# Side-chain replacements in a minibinder against an EndoU domain-containing protein

The starting design is a helical minibinder of 91 residues that rests mainly on its first two helices. Its target is an EndoU domain-containing protein from Tessaracoccus defluvii. All structures and binding outcomes described here are computed, not measured.

Target sequence: MRGLGQGVVSDSRAPETQTGGAGNGKKPPGRFDLAEMDFPEEYPPLPDGWRVPFAPRDRPRPSDEDRARVLAKHRRGANAPMKTMFPEGWSDDDIMTAIDMAGADPAVVSRSGDKLTFDREVGGELVRVHIRLDQDPPIFWTAYPPNGKLAP

Starting design: SAAEELLKRFGDFLKKHAKDEEDIFEALDVLLSKVNELFGKDSEFSRLTRKFVRAVERYAEENGGGLLEFVREMFKDFAKEFKEELEKENQ

Structure prediction before any mutation:
């Protein structure tokens, strides 16, 4: 429920194979590094003068539930109808970092009603992030690769 | 053809799998993306697909329910127009 299970001690038949276990640095560096991005202090305004109601540093982030849902639909091996998959070789963390990069420094910002959309190419893949504006504060809605390979 | 298979997948999605607005709009984005890939963003196929997406968007903005039923009905009209355009390209 709250993120992945800890299964790190004694009772675990399912060793923690998703991400590194407690107390070790064996996890290889991710494909993307948000900490090295130099992203702007403000999003660009839309053509009609409307401004995103938060700064990139205050952007809505996926909850644990959002993370699980996005990954279940869009990681390689997904089998969700009419869903695209992120590129082969991207780990779960690579995917979530790419989504965060698209939210931090989108190349295109657009809006349709209560749906705010951020688009950015990350690692050669278009990443699209949707934010819901009908909440105060706005919240993360979903993200996916519109041009990705369609799941079987 | 790839285009006919795409329409079939989208139709099957609407019939069997679509559950809420998020699913529908994501699927519409993907449909448009794949049509653009197959035919080019300036093609008549892409124009027809954008028209379909826009009609769904307008309905959702103006109505508090019934979106899936509306999309199912609009898809029938869209698919007919799309298939008619495919026949023109094959002649």

Binder helix 1 lies along target loops, with F10 against target M82, F13 against target P81 and M82, H17 against target P81, and R9 reaching target L150 and A151. Helix 2 is more polar. Its E22, D23, E26 and D29 form salt bridges with a basic patch made of target R69, K73, K83 and R128. Further along, binder A27 meets target M82, V30 meets target M82 and T84, and S33 and K34 hydrogen bond to the target loop from P146 to G148.

Each trial modifies the parent, the best design up to that point, and is compared with it.

Trial 1. F25->H + L31->Q is a much poorer predicted binder. In the parent, these helix 2 residues only graze the target, F25 at K115 and L31 at M82. The variant cannot be placed reliably on the target, so its contacts are unknown. Both replacements make a hydrophobic position more polar, but such light contacts do not explain so large a loss.

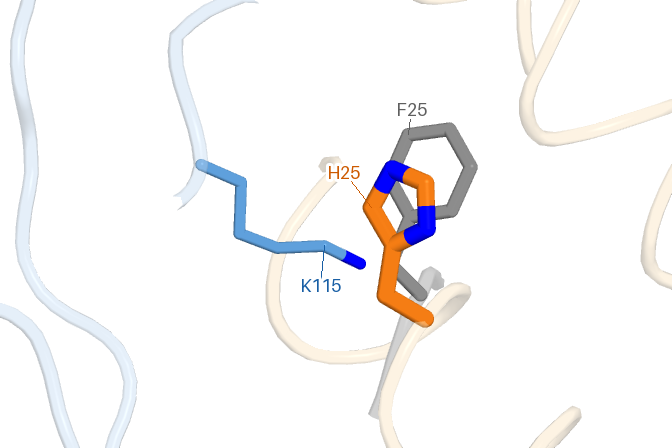
Binder F25->H beside target K115, with the old side chain in gray, the new one in orange and the target in blue. Only one of the repeated predictions is pictured each time, with dashes for its possible hydrogen bonds; the description keeps to bonds found in a majority of the models.

Trial 2. With E26->D + K34->R, predicted affinity decreases sharply. Parent E26 sits centrally in helix 2, forming salt bridges with target K73 and K83, hydrogen bonding to target H74 and lying against target Y144. K34 hydrogen bonds to the target backbone at N147 and G148. The variant has no dependable binding model. Both charges are preserved, so geometry may matter: aspartate could be too short for these partners, or arginine could fit the loop poorly.

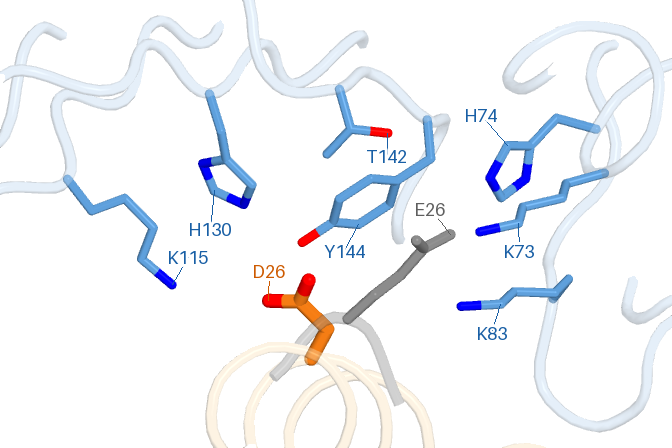
Binder E26->D with target K73, H74, K83 and Y144 among the surrounding residues.

Trial 3. E22->M + E26->F is expected to reduce affinity greatly. Parent E22 pairs with target R69 and K73, hydrogen bonds to target T142 and rests against target W141. Neither methionine nor phenylalanine can supply the charge that these glutamates bring to the basic patch. This plausibly explains why no convincing complex emerges, although their separate costs are unknown.

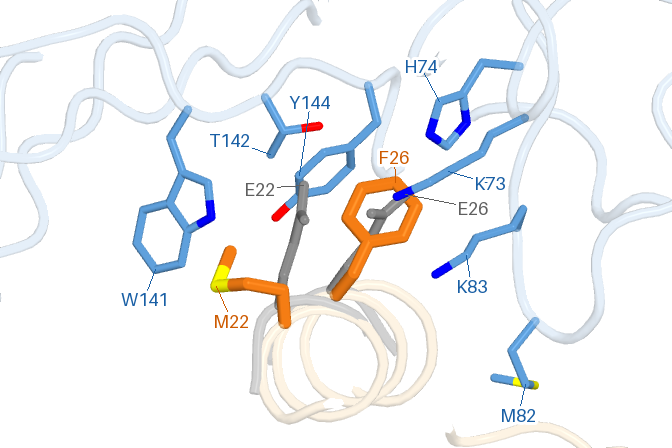
Binder E22->M + E26->F laid onto the parent's pose, near target K73, H74, K83, W141 and Y144.

Trial 4. With L31->N + K76->E, predicted affinity increases sharply. N31 brushes target M82 just as leucine did, and position 76, in helix 4, makes no lasting contact as either residue. The contacts therefore do not explain the gain. A more negative binder might suit the basic site, but neither replacement is tested alone. Both are carried forward in the new parent.

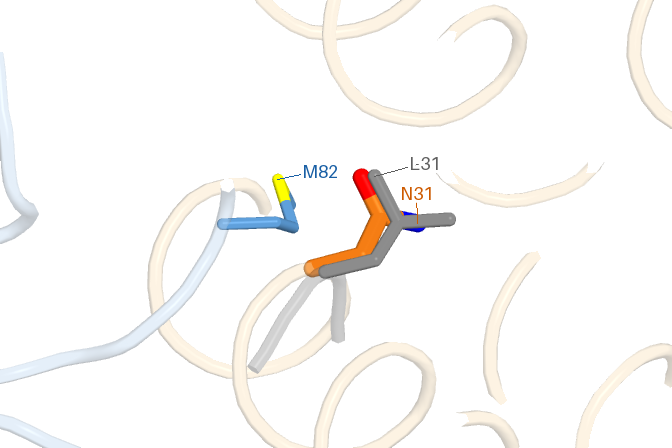
Binder L31->N beside target M82.

Trial 5. H17->I + D29->V is a far poorer predicted binder. Isoleucine keeps the helix 1 contact with target P81. In helix 2, however, D29 had a salt bridge with target R128 and both hydrogen bonded to and lay against target Y144, whereas valine touches only target P146. Losing these polar interactions is the likelier cause, though I17 may contribute.

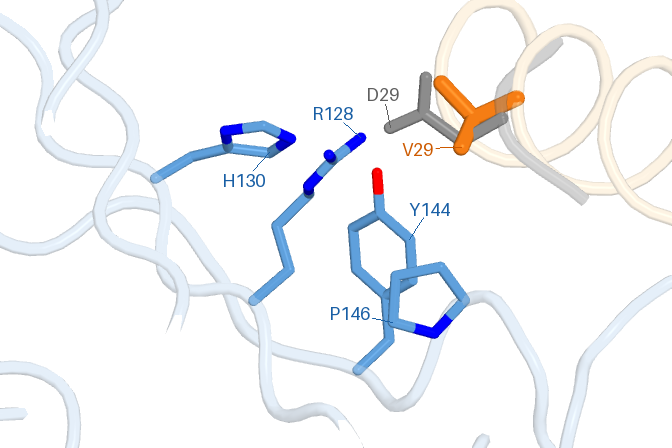
Binder D29->V among target R128, H130, Y144 and P146.

Trial 6. Predicted affinity decreases steeply with R9->Q + E22->W. Glutamine gives up the hydrogen bond from R9 to the backbone of target A151 and only skims target M82 and L150. Tryptophan lies against target D114, K115, H130, R132 and W141, but the bonds to target R69, K73 and T142 are gone. Binder F13 also loses target P81, E21 loses target W141, and E26 loses its salt bridge with target K73. The new ring contacts apparently cannot make up for these losses.

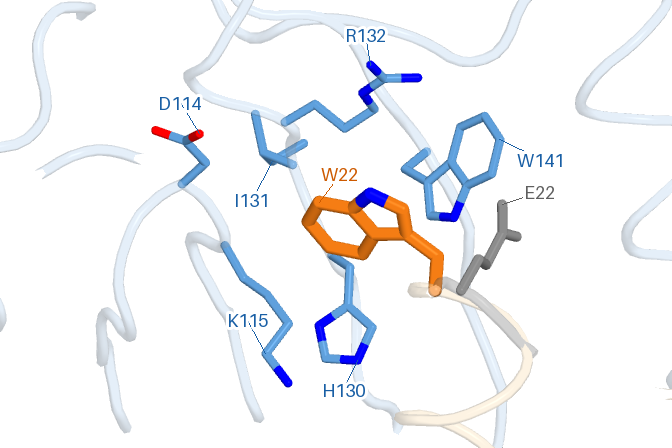
Binder E22->W near target D114, K115, H130, R132 and W141, with the parent laid onto the new pose.

Trial 7. H17->N + E61->M is expected to reduce affinity substantially. Asparagine still meets target P81. In helix 3, E61 had hydrogen bonded to target S112 and rested against target S112 and G113, but methionine retains only G113. A backbone hydrogen bond appears between binder D23 and target K83. The missing bond to the serine may account for part of the decline.

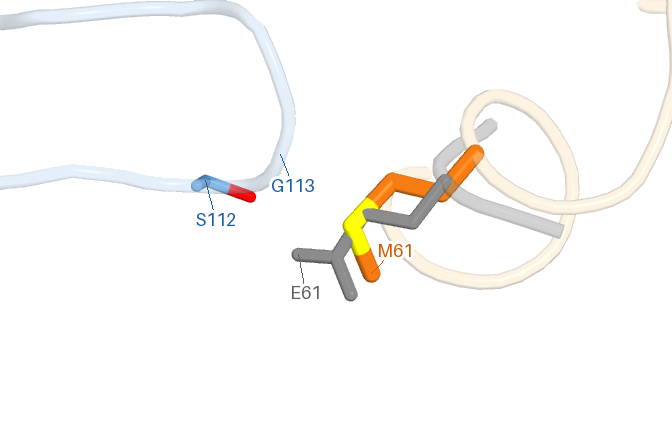
Binder E61->M beside target S112 and G113.

Trial 8. F13->K + D29->N gives a much poorer predicted binder, with no trustworthy placement on the target. Lysine puts a charge where the F13 ring covered nonpolar target P81 and M82. Asparagine resembles D29 in shape but cannot form its salt bridge with target R128. Either could be damaging, and the result agrees with trial 5 in suggesting that position 29 needs its charge.

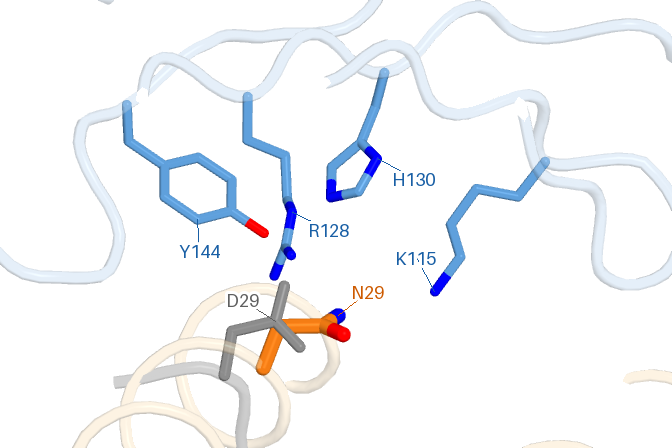
Binder D29->N among target K115, R128, H130 and Y144.

Trial 9. With H17->N + T49->V, predicted affinity decreases. N17 again keeps the contact with target P81, and position 49, in helix 3, stays off the interface, so the contacts offer no explanation. The loss is smaller than in trial 7, which shares H17->N. This suggests an added cost from E61->M there, although the effect of T49->V is unknown.

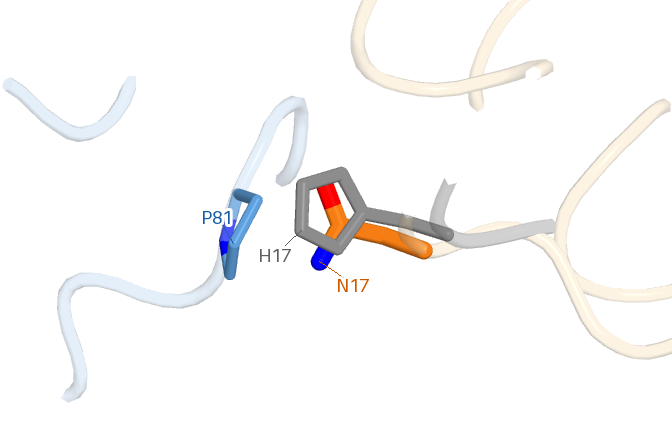
Binder H17->N beside target P81.

Trial 10. H17->F + E26->T is expected to reduce affinity severely, and the modelled complex is too uncertain to interpret. In this parent, E26 pairs with target K73 and K83 and hydrogen bonds to target H74 and T142. Threonine has neither its charge nor its reach. Together with the aspartate and phenylalanine variants, this points to a need for both, although a bulkier ring at 17, beside target P81, could also be responsible.

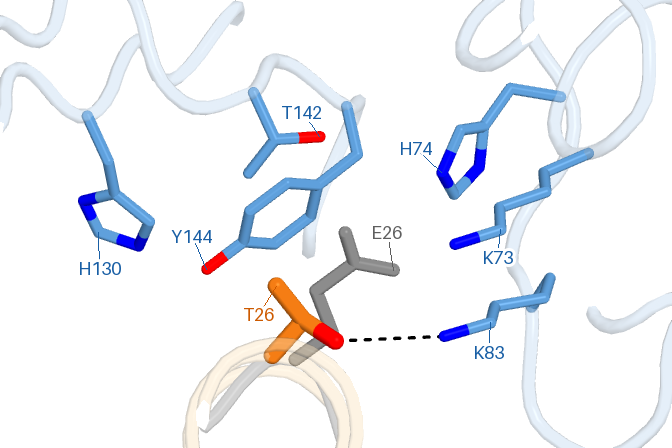
Binder E26->T near target K73, H74, K83, T142 and Y144.

Trial 11. K34->R + E57->Y is a far poorer predicted binder, and its pose shifts. R34 lies against target L150 in place of the hydrogen bond from lysine to the backbone of target G148. In helix 3, Y57 contacts target Y43, S112 and K115, but trades the glutamate's salt bridge with K115 for a hydrogen bond. Binder R47 gains a salt bridge with target E41 and V30 reaches target L150, while S33 loses its bond to target P146. The weakened charge pairing at K115 and the shift may outweigh the added contacts.

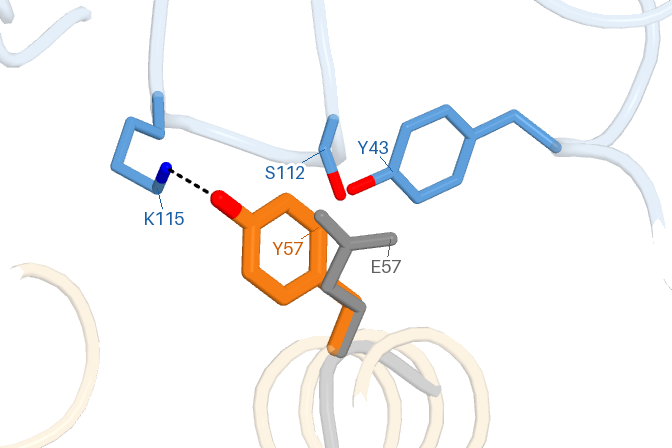
Binder E57->Y near target Y43, S112 and K115, with the parent laid onto the new pose.

Trial 12. E21->D + V30->A is expected to enhance affinity. Both replacements shorten helix 2 side chains. D21 only grazes target W141, against which E21 rested, while A30 meets target M82 and K83 instead of the valine's partner, target T84. Binder L6 gains contact with target M82, and D23 settles against target K83 with a backbone hydrogen bond. S33 and K34 lose their hydrogen bonds to the target loop from P146 to G148. The smaller residue at 30 may let the binder sit closer to target M82 and K83. Both replacements enter the new parent.

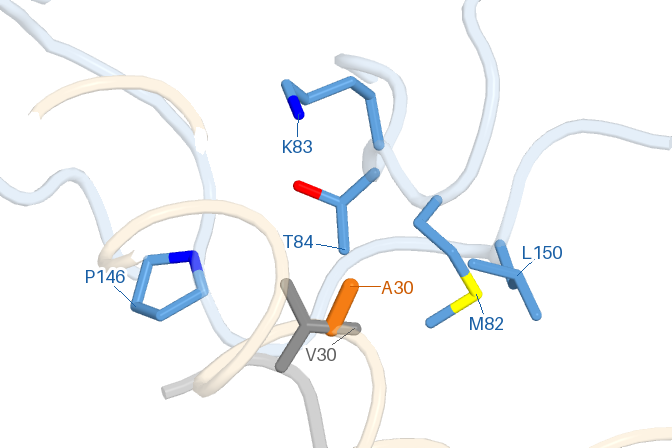
Binder V30->A among target M82, K83, T84, P146 and L150.

Trial 13. With F13->M + F25->M, predicted affinity decreases greatly and no reliable binding mode is found. In the parent, F13 covers target P81 and M82, and F25 now lies against target K115 and W141. Methionine is also hydrophobic, but it is flexible and lacks a flat face. At least one of these positions therefore seems to need more than hydrophobicity, consistent with trials 1 and 8.

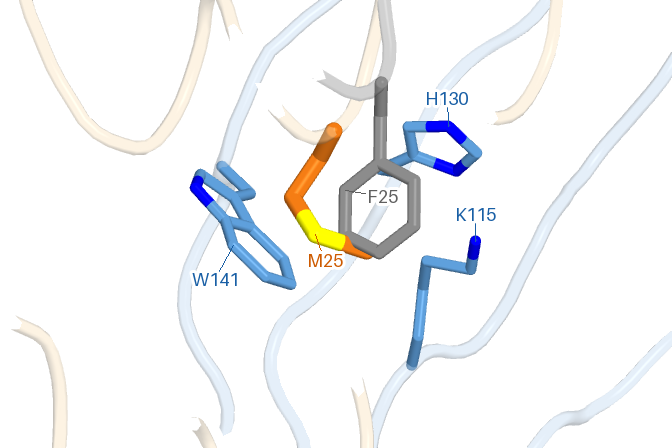
Binder F25->M near target K115, H130 and W141.

Trial 14. A30->V + M74->A is a poorer predicted binder. Valine contacts target M82 and T84, and the loop hydrogen bonds of binder S33 and K34 return. However, binder L6 loses target M82, while E26 and D29 no longer rest against target H74 and P146, respectively. Binder position 74, in helix 4, is away from the interface. This partial reversal of trial 12 supports alanine at 30, though M74->A could affect the binder's own fold.

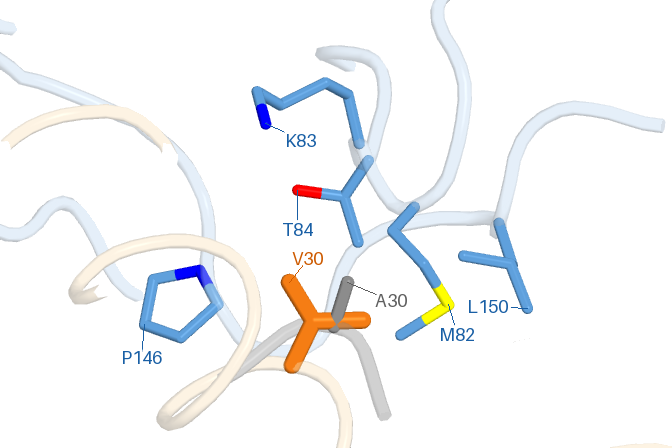
Binder A30->V among target M82, K83, T84, P146 and L150.

Trial 15. K41->E + E81->K leaves predicted affinity essentially unchanged. These binder positions, in a loop and in helix 4, make no lasting target contact before or after, and the net charge is the same. Binder R9 gains a hydrogen bond to the backbone of target P152, while A30 loses target K83 and S33 loses target N147. The parent is retained.

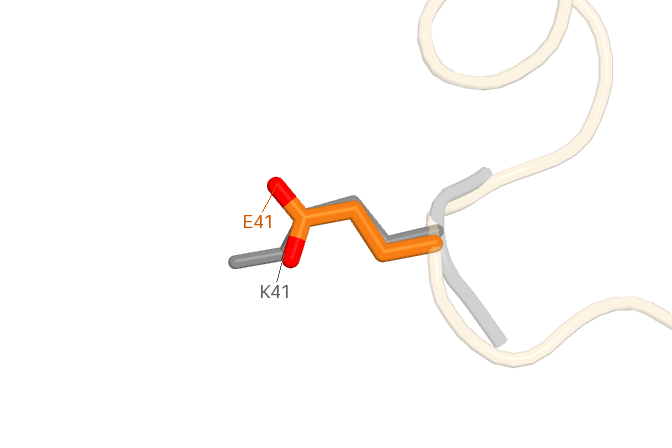
Binder K41->E, with no target residue close enough to be drawn.

The best design is that of trial 12, which carries E21->D + V30->A + L31->N + K76->E. It is a far better predicted binder than the starting design, and its interface is modelled with confidence.

Final design: SAAEELLKRFGDFLKKHAKDDEDIFEALDANLSKVNELFGKDSEFSRLTRKFVRAVERYAEENGGGLLEFVREMFEDFAKEFKEELEKENQ

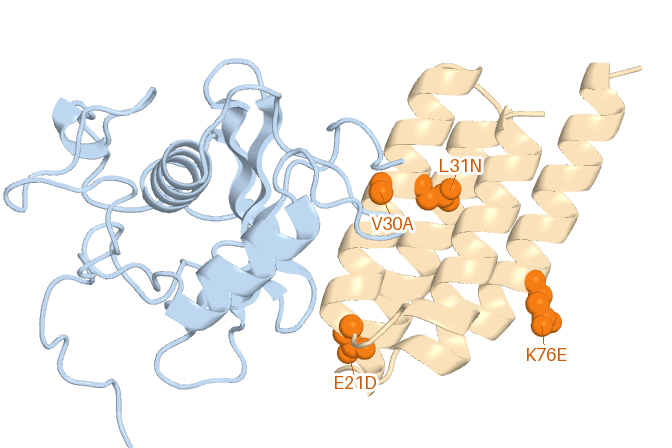
The final complex, with the target in pale blue, the binder in pale orange and the side chains that differ from the start as orange spheres.

Because the replacements come in pairs, preferences at single positions are inferences. The predictions favor an acidic helix 2, with binder E22 facing target R69 and K73, D23 facing target K73 and K83, E26 reaching target K73, H74 and T142, and D29 engaging target R128 and Y144. Helix 3 extends this surface, with binder E57 at target K115 and E61 at target S112.

Beside these charges, the predictions favor nonpolar cover for target P81 and M82 from binder L6, F10 and F13, and an aromatic F25 against target K115 and W141. Binder R9, H17 and K34 are best kept at the edges. A small residue at binder position 30 appears preferable, even at the cost of hydrogen bonds to the target loop from P146 to G148. Binder N31 and E76 are favored as a pair, for reasons the contacts do not reveal. The changes to avoid are neutralizing the interface carboxylates, shortening E26, removing the rings at 13 and 25, and trading salt bridges for bulkier side chains.